# Reading a nanobody interface with FliS

The target is FliS from Heliobacteriaceae, a secretion chaperone for the flagellar protein flagellin.

Target sequence: MGGNQLSNADAYMTQKIMTSPPEELTTLLYDGALRFIKKGIVAIDEKNMLEAHQRIIRAQDIVIELMETLNMSQEISSQLMALYDFVLYCLVEGNVKKDKTHLNHAQELLQDMRDTWVEAIKQSRIQKTSPAPVNA

Starting nanobody: DVQLVESGGGLVQAGGSLGLSCAASGTPTSNTTWGWYRQAPGKQREMVATSNRLGRTTYADSAKGRFTISRDNAKNTVYLQMNSLKPEDTAVYYCNYGPIVDPGLFEDYWGQGTQVTVSS

A model of the two together, with the target as the first chain:
């Protein structure tokens, strides 16, 4: 397996990850999880329960990745961990029950967290002059 | 580039046991959920068991108490121990692995499946 198409995609994605700043990687994780939740909700509406399961499981995997990026020696990290724990709970419960109410709660909270993160990055860059990314 | 190969299927009498394994080739990561799924003739594929990166497992009601999923991240392998098998467990069993290729992107890999047949 592993044709040229898969190898080229892997190389492209590896290069993008290696050239992105750390704060952009976190934003990409938020966006990915949100996209998978949306796809899971659509799959439930379409009564494609295996597809819904797969999309929501991948959203859970991304939230677990976000949780593992936290440096728990930082003051804010305990609050962020609690928020991620609740998002993960909602994704697990929503997937088990195929319940869009829990999935919508996870989506709304994760969207708020993503927006807060993006604003924090924007304000950090206003306080210091950031060079334009060479490959961005 | 990941390829999944299931093994361990076969014919077994009701009440018997089988151990399935699924090995990933290539350079997979351990940052995703592995799963076992099955598809009986004329039915849709259904989840049997999952194991996430944190070690949390989830089982279908039909598998609880009889099946055990485990993973060996060092060998890039996931296992399904099936005990107290019933004719209703007859199906093709598939493993699934979805590594994070890029933040927010997955490639879902499925094996070709291994047949499990439980005779009464």
């Amino acid at each position: 397996m592993g044709g040229n198409q898969l190898s080229n995609a892997d190389a492209y994605m590896t290069q993008k990850i290696m050239t992105s700043p750390p704060e952009e990687l976190t934003t990409l994780l938020y966006d990915g999880a949100l996209r998978f939740i949306k796809k899971g909700i659509v799959a439930i509406d379409e009564k494609n329960m295996l597809e819904a399961h797969q999309r929501i499981i991948r959203a859970q995997d991304i939230v677990i990745e976000l949780m593992e990026t936290l440096n728990m020696s930082q003051e804010i990290s305990s609050q962020l961990m609690a928020l991620y724990d609740f998002v993960l709970y909602c994704l697990v419960e929503g997937n088990v029950k195929k319940d869009k109410t829990h999935l919508n709660h996870a989506q709304e909270l994760l969207q708020d967290m993503r927006d807060t993160w993006v604003e924090a990055i924007k304000q950090s860059r206003i306080q210091k002059t950031s060079p334009a990314p060479v490959n961005a | 580039d990941v390829q999944l190969v299931e093994s361990g299927g076969g014919l077994v009498q009701a009440g018997g046991s089988l151990g399935l394994s699924c090995a990933a080739s290539g350079t997979p990561t351990s940052n995703t959920t592995w799963g076992w799924y099955r598809q009986a003739p004329g039915k849709q594929r259904e989840m049997v068991a999952t194991s996430n990166r944190l070690g949390r497992t989830t089982y279908a009601d039909s598998a609880k108490g009889r099946f055990t999923i485990s993973r060996d991240n060092a060998k890039n392998t996931v296992y399904l121990q099936m005990n107290s098998l019933k004719p209703e467990d007859t199906a093709v069993y598939y493993c699934n692995y979805g590594p994070i290729v890029d933040p927010g992107l997955f490639e879902d890999y499925w094996g070709q499946g291994t047949q499990v047949t439980v005779s009464s």

The site is a helical surface, where the target's charged Arg55, Arg58, Asp61 and Glu68 lie among hydrophobic residues such as Phe36, Ile62 and Ile64. All structures and binding effects here are computed, and none is measured. Residues are numbered sequentially along each chain, without an antibody numbering scheme. Every replacement is in the nanobody, and each variant is made from and compared with the baseline, the best design up to that point.

## 1. L54A

Leu54 in CDR2 rests against the target's Ile64, so what happens when it shrinks to alanine?

The modelled interaction gets weaker. Ala54 keeps no lasting target contact, probably because a methyl group cannot reach the hydrophobic surface that leucine covers.

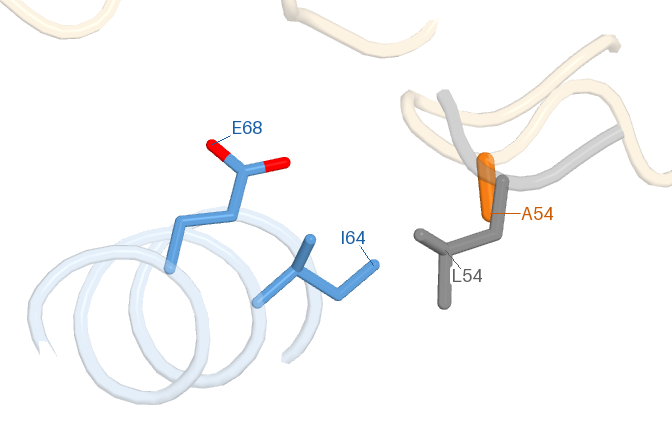
L54A near the target's Ile64 and Glu68, with the old side chain gray, the new one orange and target residues blue. The close-ups each come from a single predicted structure, whose polar contacts are dashed; the description keeps to bonds found in a majority of the models.

## 2. R53M

Arg53 in CDR2 lies against the target's Glu68 and forms a salt bridge with it. Can methionine, long but uncharged, stand in?

Predicted binding is sharply reduced, and the nanobody can no longer be placed reliably. Losing the charge pair is the likely cause.

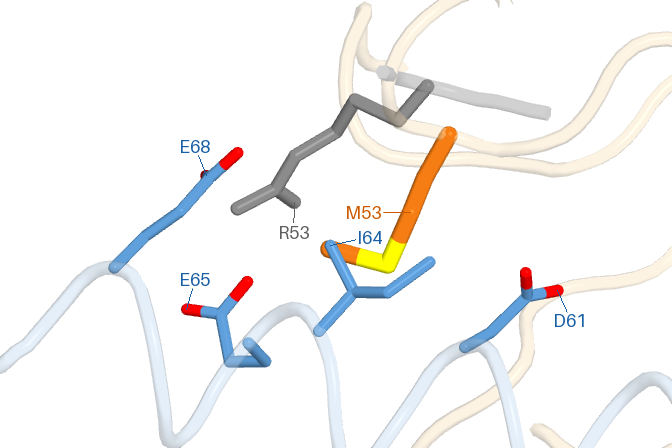
R53M laid onto the baseline pose, near the target's Ile64, Glu65 and Glu68.

## 3. L105G

Leu105 in CDR3 only grazes the target's Phe36. What does glycine do here?

The modelled interaction gets much weaker, leaving the binding position uncertain. So light a contact hardly explains this; glycine may make the loop too flexible.

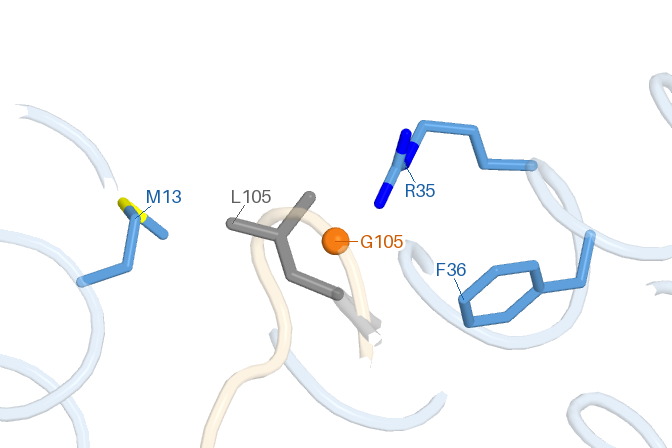
L105G near the target's Met13, Arg35 and Phe36.

## 4. P103D

How does aspartate fare in place of Pro103, a CDR3 residue that leans on the target's Ile17?

Predicted binding falls steeply, and no dependable pose emerges. Aspartate removes proline's backbone restraint and brings charge toward a hydrophobic patch, either of which could be responsible.

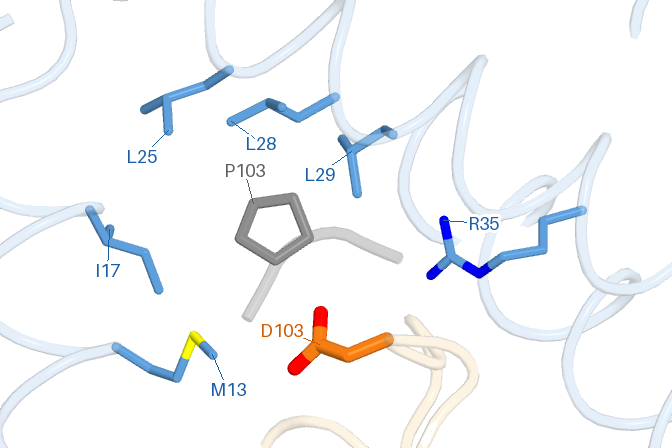
P103D laid onto the baseline pose, near the target's Ile17, Leu25 and Leu28.

## 5. R53K

Can lysine take over from Arg53 as the partner of the target's Glu68?

Predicted binding is improved, and R53K enters the baseline. Lys53 keeps both the packing and the salt bridge. Together with the methionine result, this suggests that positive charge matters, though the contacts do not explain lysine's advantage.

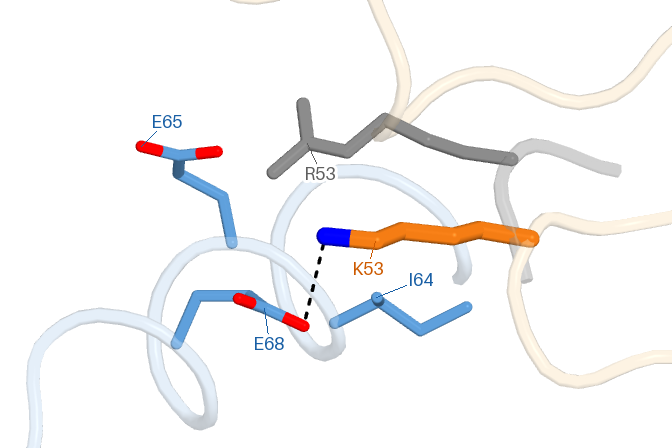
R53K near the target's Ile64, Glu65 and Glu68.

## 6. T58V

Thr58 in CDR2 brushes the target's Val96. What follows when valine trades its hydroxyl for a methyl?

Predicted binding is essentially unchanged, so threonine stays. Val58 lightly meets the target's Val92 and Val96, and the pose shifts. Gains elsewhere, including Lys53 against the target's Ile64, may offset losses such as Thr32's hydrogen bond to the target's Asp61.

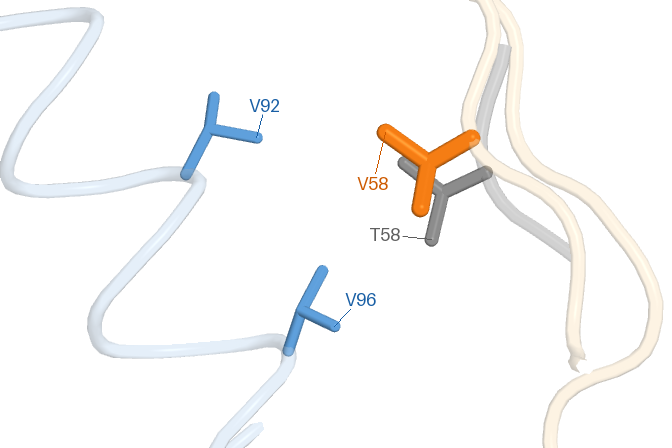
T58V near the target's Val92 and Val96.

## 7. I100E

Ile100 in CDR3 sits against the target's Asp61 and Ile62. How does glutamate compare?

The modelled interaction gets far weaker. Glu100 holds no persistent contact, and Gly98 loses its backbone hydrogen bond to the target's Arg58, although some contacts form elsewhere. The target's acidic Asp61 and Glu65 probably repel the new carboxylate.

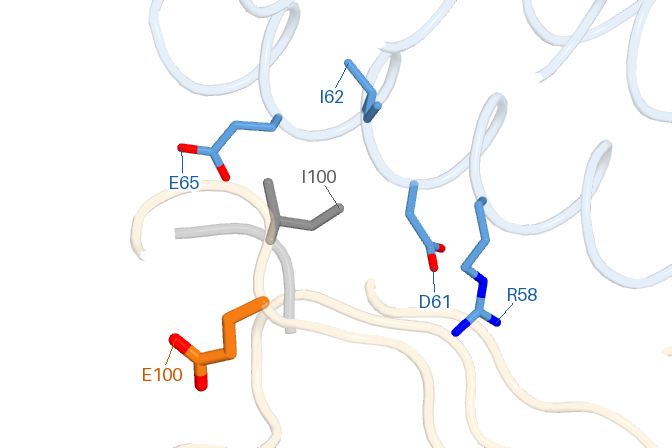
I100E near the target's Asp61, Ile62 and Glu65.

## 8. R56I

Arg56 in CDR2 lies against the target's Val92. What does hydrophobic isoleucine make of this spot?

Predicted binding holds about level, and the baseline keeps arginine. Ile56 only skims the target's Leu88 and Val92, perhaps too lightly to add anything, while Gly98's backbone bond to the target's Arg58 disappears.

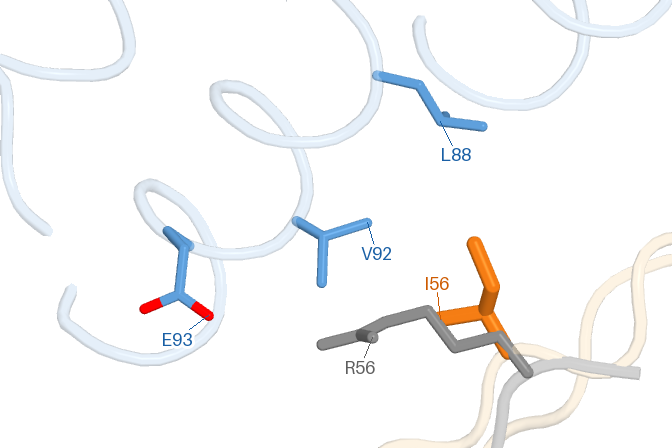
R56I near the target's Leu88, Val92 and Glu93.

## 9. G98Y

The backbone of Gly98 in CDR3 hydrogen-bonds to the target's Arg58. What happens with a tyrosine here?

Predicted binding is greatly reduced. Tyr98 presses against the target's Ile57 and Arg58, but the backbone bond goes, as does Asn96's bond to the target's Gln54. The ring seems to crowd a closely fitted polar region.

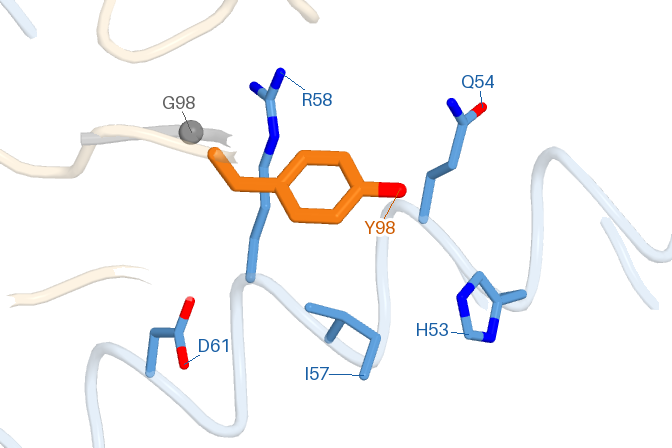
G98Y near the target's Gln54, Ile57 and Arg58.

## 10. P99K

Pro99 in CDR3 also makes a backbone hydrogen bond to the target's Arg58. What changes with lysine?

The modelled interaction gets stronger, and P99K is carried forward. Lys99 itself has no stable target contact, but the pose moves: Asn96 bonds to the target's Arg58, and Phe106 settles against that residue and the target's Asp61. Thr32, Gly98 and Ile100 each lose a contact. The benefit is probably indirect, perhaps because the loop can rearrange without proline.

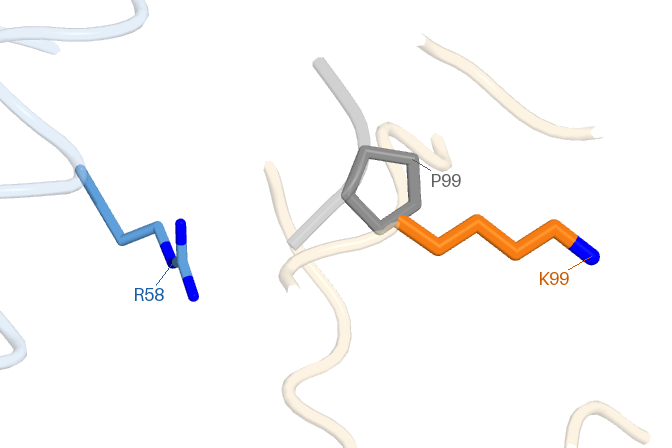
P99K near the target's Arg58.

## 11. G104N

Gly104 in CDR3 lightly touches the target's Leu28, Leu29, Gly32, Arg35, Phe36 and Ile62. How does asparagine fare among them?

Predicted binding is reduced. Asn104 lies against the target's Arg35, while framework Trp110 loses contact with the target's Gln54. Glycine probably lets the loop approach more closely.

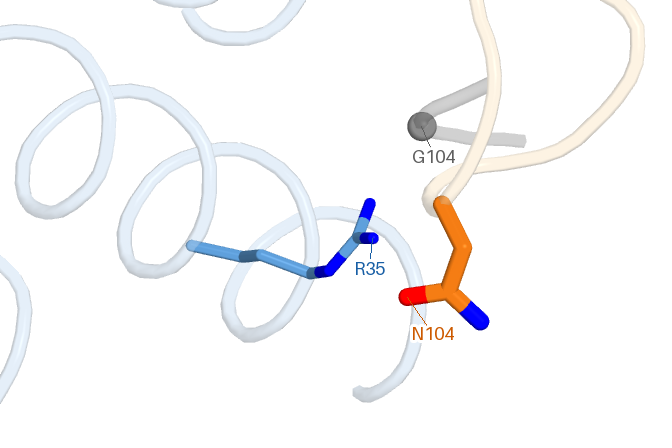
G104N near the target's Arg35, with the old binder laid onto the new pose.

## 12. D108P

Asp108 in CDR3 forms a salt bridge with the target's Arg58. What if it becomes proline?

The modelled interaction gets much weaker. Pro108 has no lasting contact, and Trp110 comes away from the target's Gln54. The missing charge is a likely cause, possibly compounded by backbone strain.

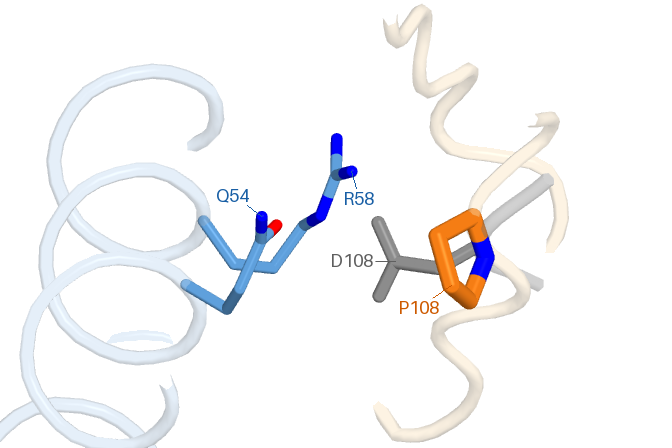
D108P near the target's Gln54 and Arg58.

## 13. T32N and D108Y

Thr32 in CDR1 rests on the target's Asp61, and Asp108 pairs with the target's Arg58. How do asparagine and tyrosine perform in their respective places?

Predicted binding drops heavily, with no trustworthy placement of the nanobody. Tyrosine cannot form the salt bridge, but the two replacements' effects cannot be separated.

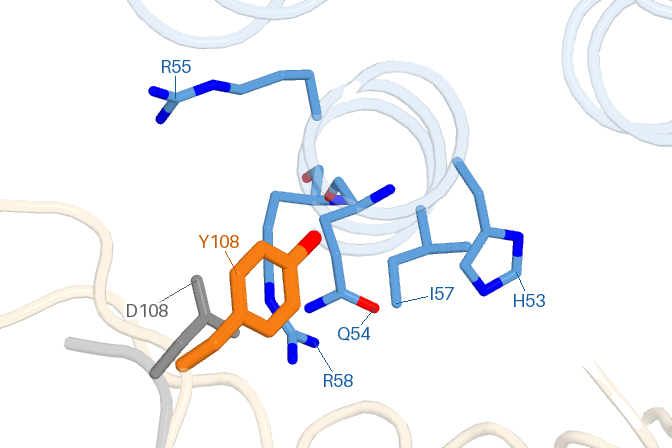
D108Y laid onto the baseline pose, near the target's Gln54, Arg55 and Arg58.

## 14. D108R

What does reversing the charge of Asp108, opposite the target's Arg58, do?

The modelled interaction gets far weaker, and the pose becomes uncertain. Arginine would face the target's Arg55 and Arg58, so repulsion is a plausible reason.

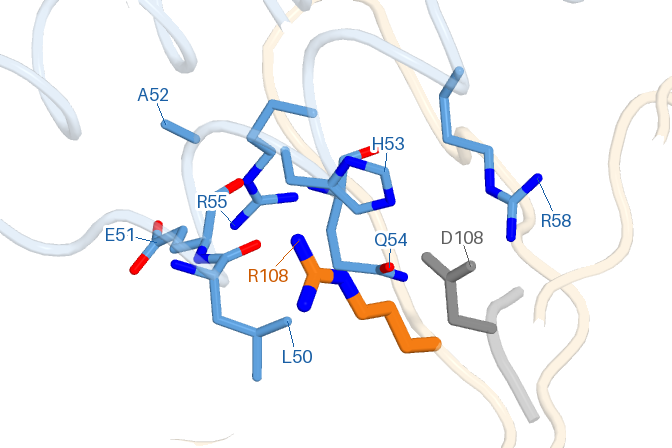
D108R laid onto the baseline pose, near the target's Gln54, Arg55 and Arg58.

## 15. Y97F

Tyr97 in CDR3 has only glancing contact with the target's Arg58. Does its hydroxyl matter?

Predicted binding is practically unchanged, and tyrosine remains. Phe97 makes the same faint contact, suggesting that the hydroxyl contributes little.

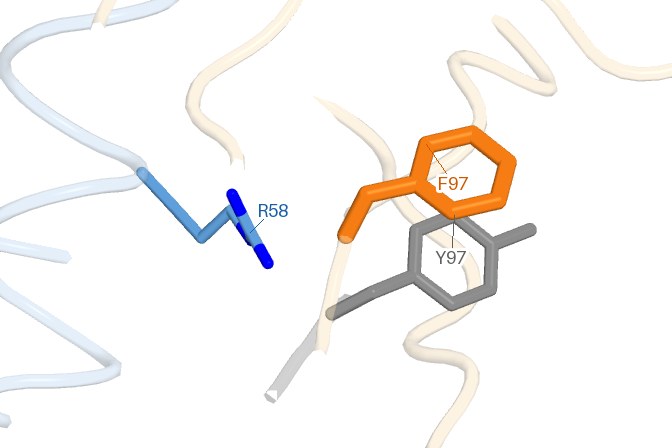
Y97F near the target's Arg58.

## 16. T32V and D108E

Thr32 meets the target's Asp61, and Asp108 bridges to the target's Arg58. What comes of two conservative replacements, valine and glutamate?

Predicted binding is severely reduced. Glu108 keeps the salt bridge, but Val32 loses steady contact. Hydrogen bonds also vanish from Thr33's backbone, Tyr37 and Asn96 to the target's Asp61, Gln54 and Arg58, respectively. Either replacement could disturb this network; keeping the charge pair is not enough here.

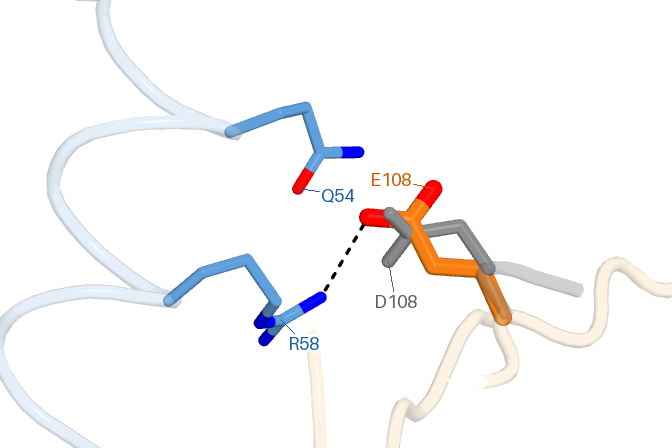
D108E near the target's Gln54 and Arg58.

## 17. R56I and F106I

In the present baseline, Arg56 forms a salt bridge with the target's Asp85, while Phe106 in CDR3 covers the target's Phe36, Arg58, Asp61 and Ile62. What if both become isoleucine?

The modelled interaction gets stronger, and both replacements join the baseline. Ile56 brushes the target's Leu88 and Val92, and Ile106 retains phenylalanine's partners except Asp61. Asp108 gains a hydrogen bond to the target's Gln54 and a salt bridge with its Arg55, which may explain the gain. R56I alone made little difference earlier, but on a different baseline, so neither replacement can take sole credit.

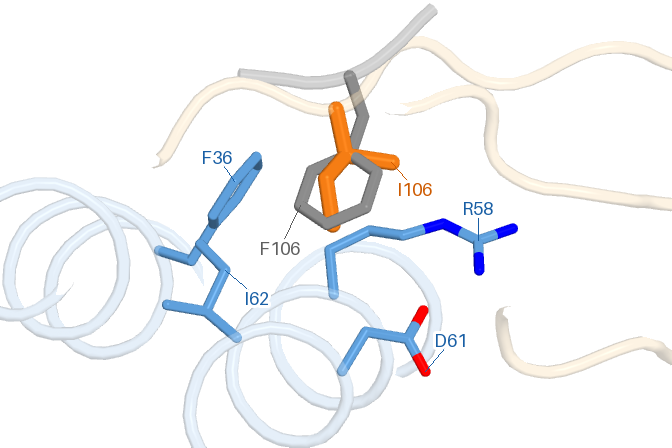
F106I near the target's Phe36, Arg58, Asp61 and Ile62.

## 18. T58N

Thr58 now sits against the target's Val96. How does the more polar asparagine compare?

Predicted binding stays about the same, and threonine is retained. Asn58 grazes the target's Val92 and Val96. As with valine, this edge position appears tolerant.

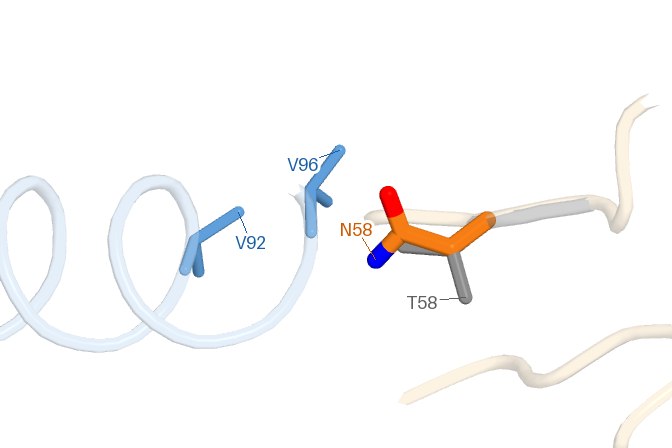
T58N near the target's Val92 and Val96, with the old binder laid onto the new pose.

## The resulting design

The best design overall is variant 17, carrying R53K, R56I, P99K and F106I. Its predicted binding is far better than the starting nanobody's, and its interface is modelled with confidence.

Final nanobody: DVQLVESGGGLVQAGGSLGLSCAASGTPTSNTTWGWYRQAPGKQREMVATSNKLGITTYADSAKGRFTISRDNAKNTVYLQMNSLKPEDTAVYYCNYGKIVDPGLIEDYWGQGTQVTVSS

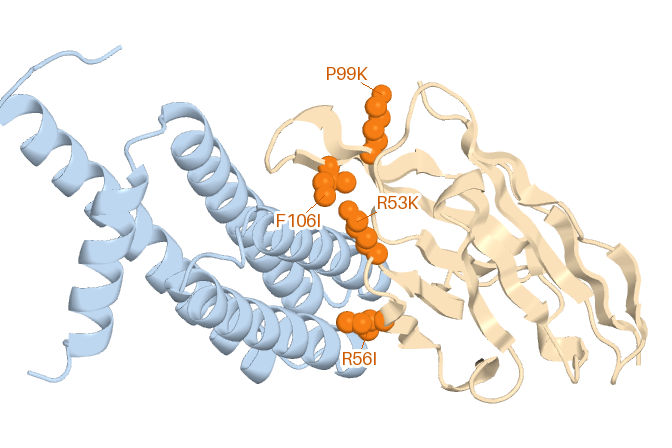
The whole final complex, with the target pale blue, the binder pale orange and side chains that differ from the start as orange spheres.

## What FliS wants from a binder

The predictions favor a positive charge at nanobody position 53, preferably lysine, opposite the target's Glu68, and aspartate at 108 opposite its Arg55 and Arg58. Between these, Thr33, Tyr37 and Asn96 supply hydrogen bonds to the target's Asp61, Arg58, Gln54 and His53, though they are not tested individually.

The models also favor hydrophobic side chains at Leu54, against the target's Ile64; at Pro103, finally against its Leu25 and Leu28; and at Ile106, against its Phe36 and Ile62. CDR3 does best with glycine at 98 and 104, isoleucine at 100, leucine at 105 and lysine rather than proline at 99. Positions 58 and 97 tolerate the modest changes tried.

The predictions argue against removing either charged anchor, placing acids at 100 or 103, trimming either leucine, or adding bulk at the two glycines.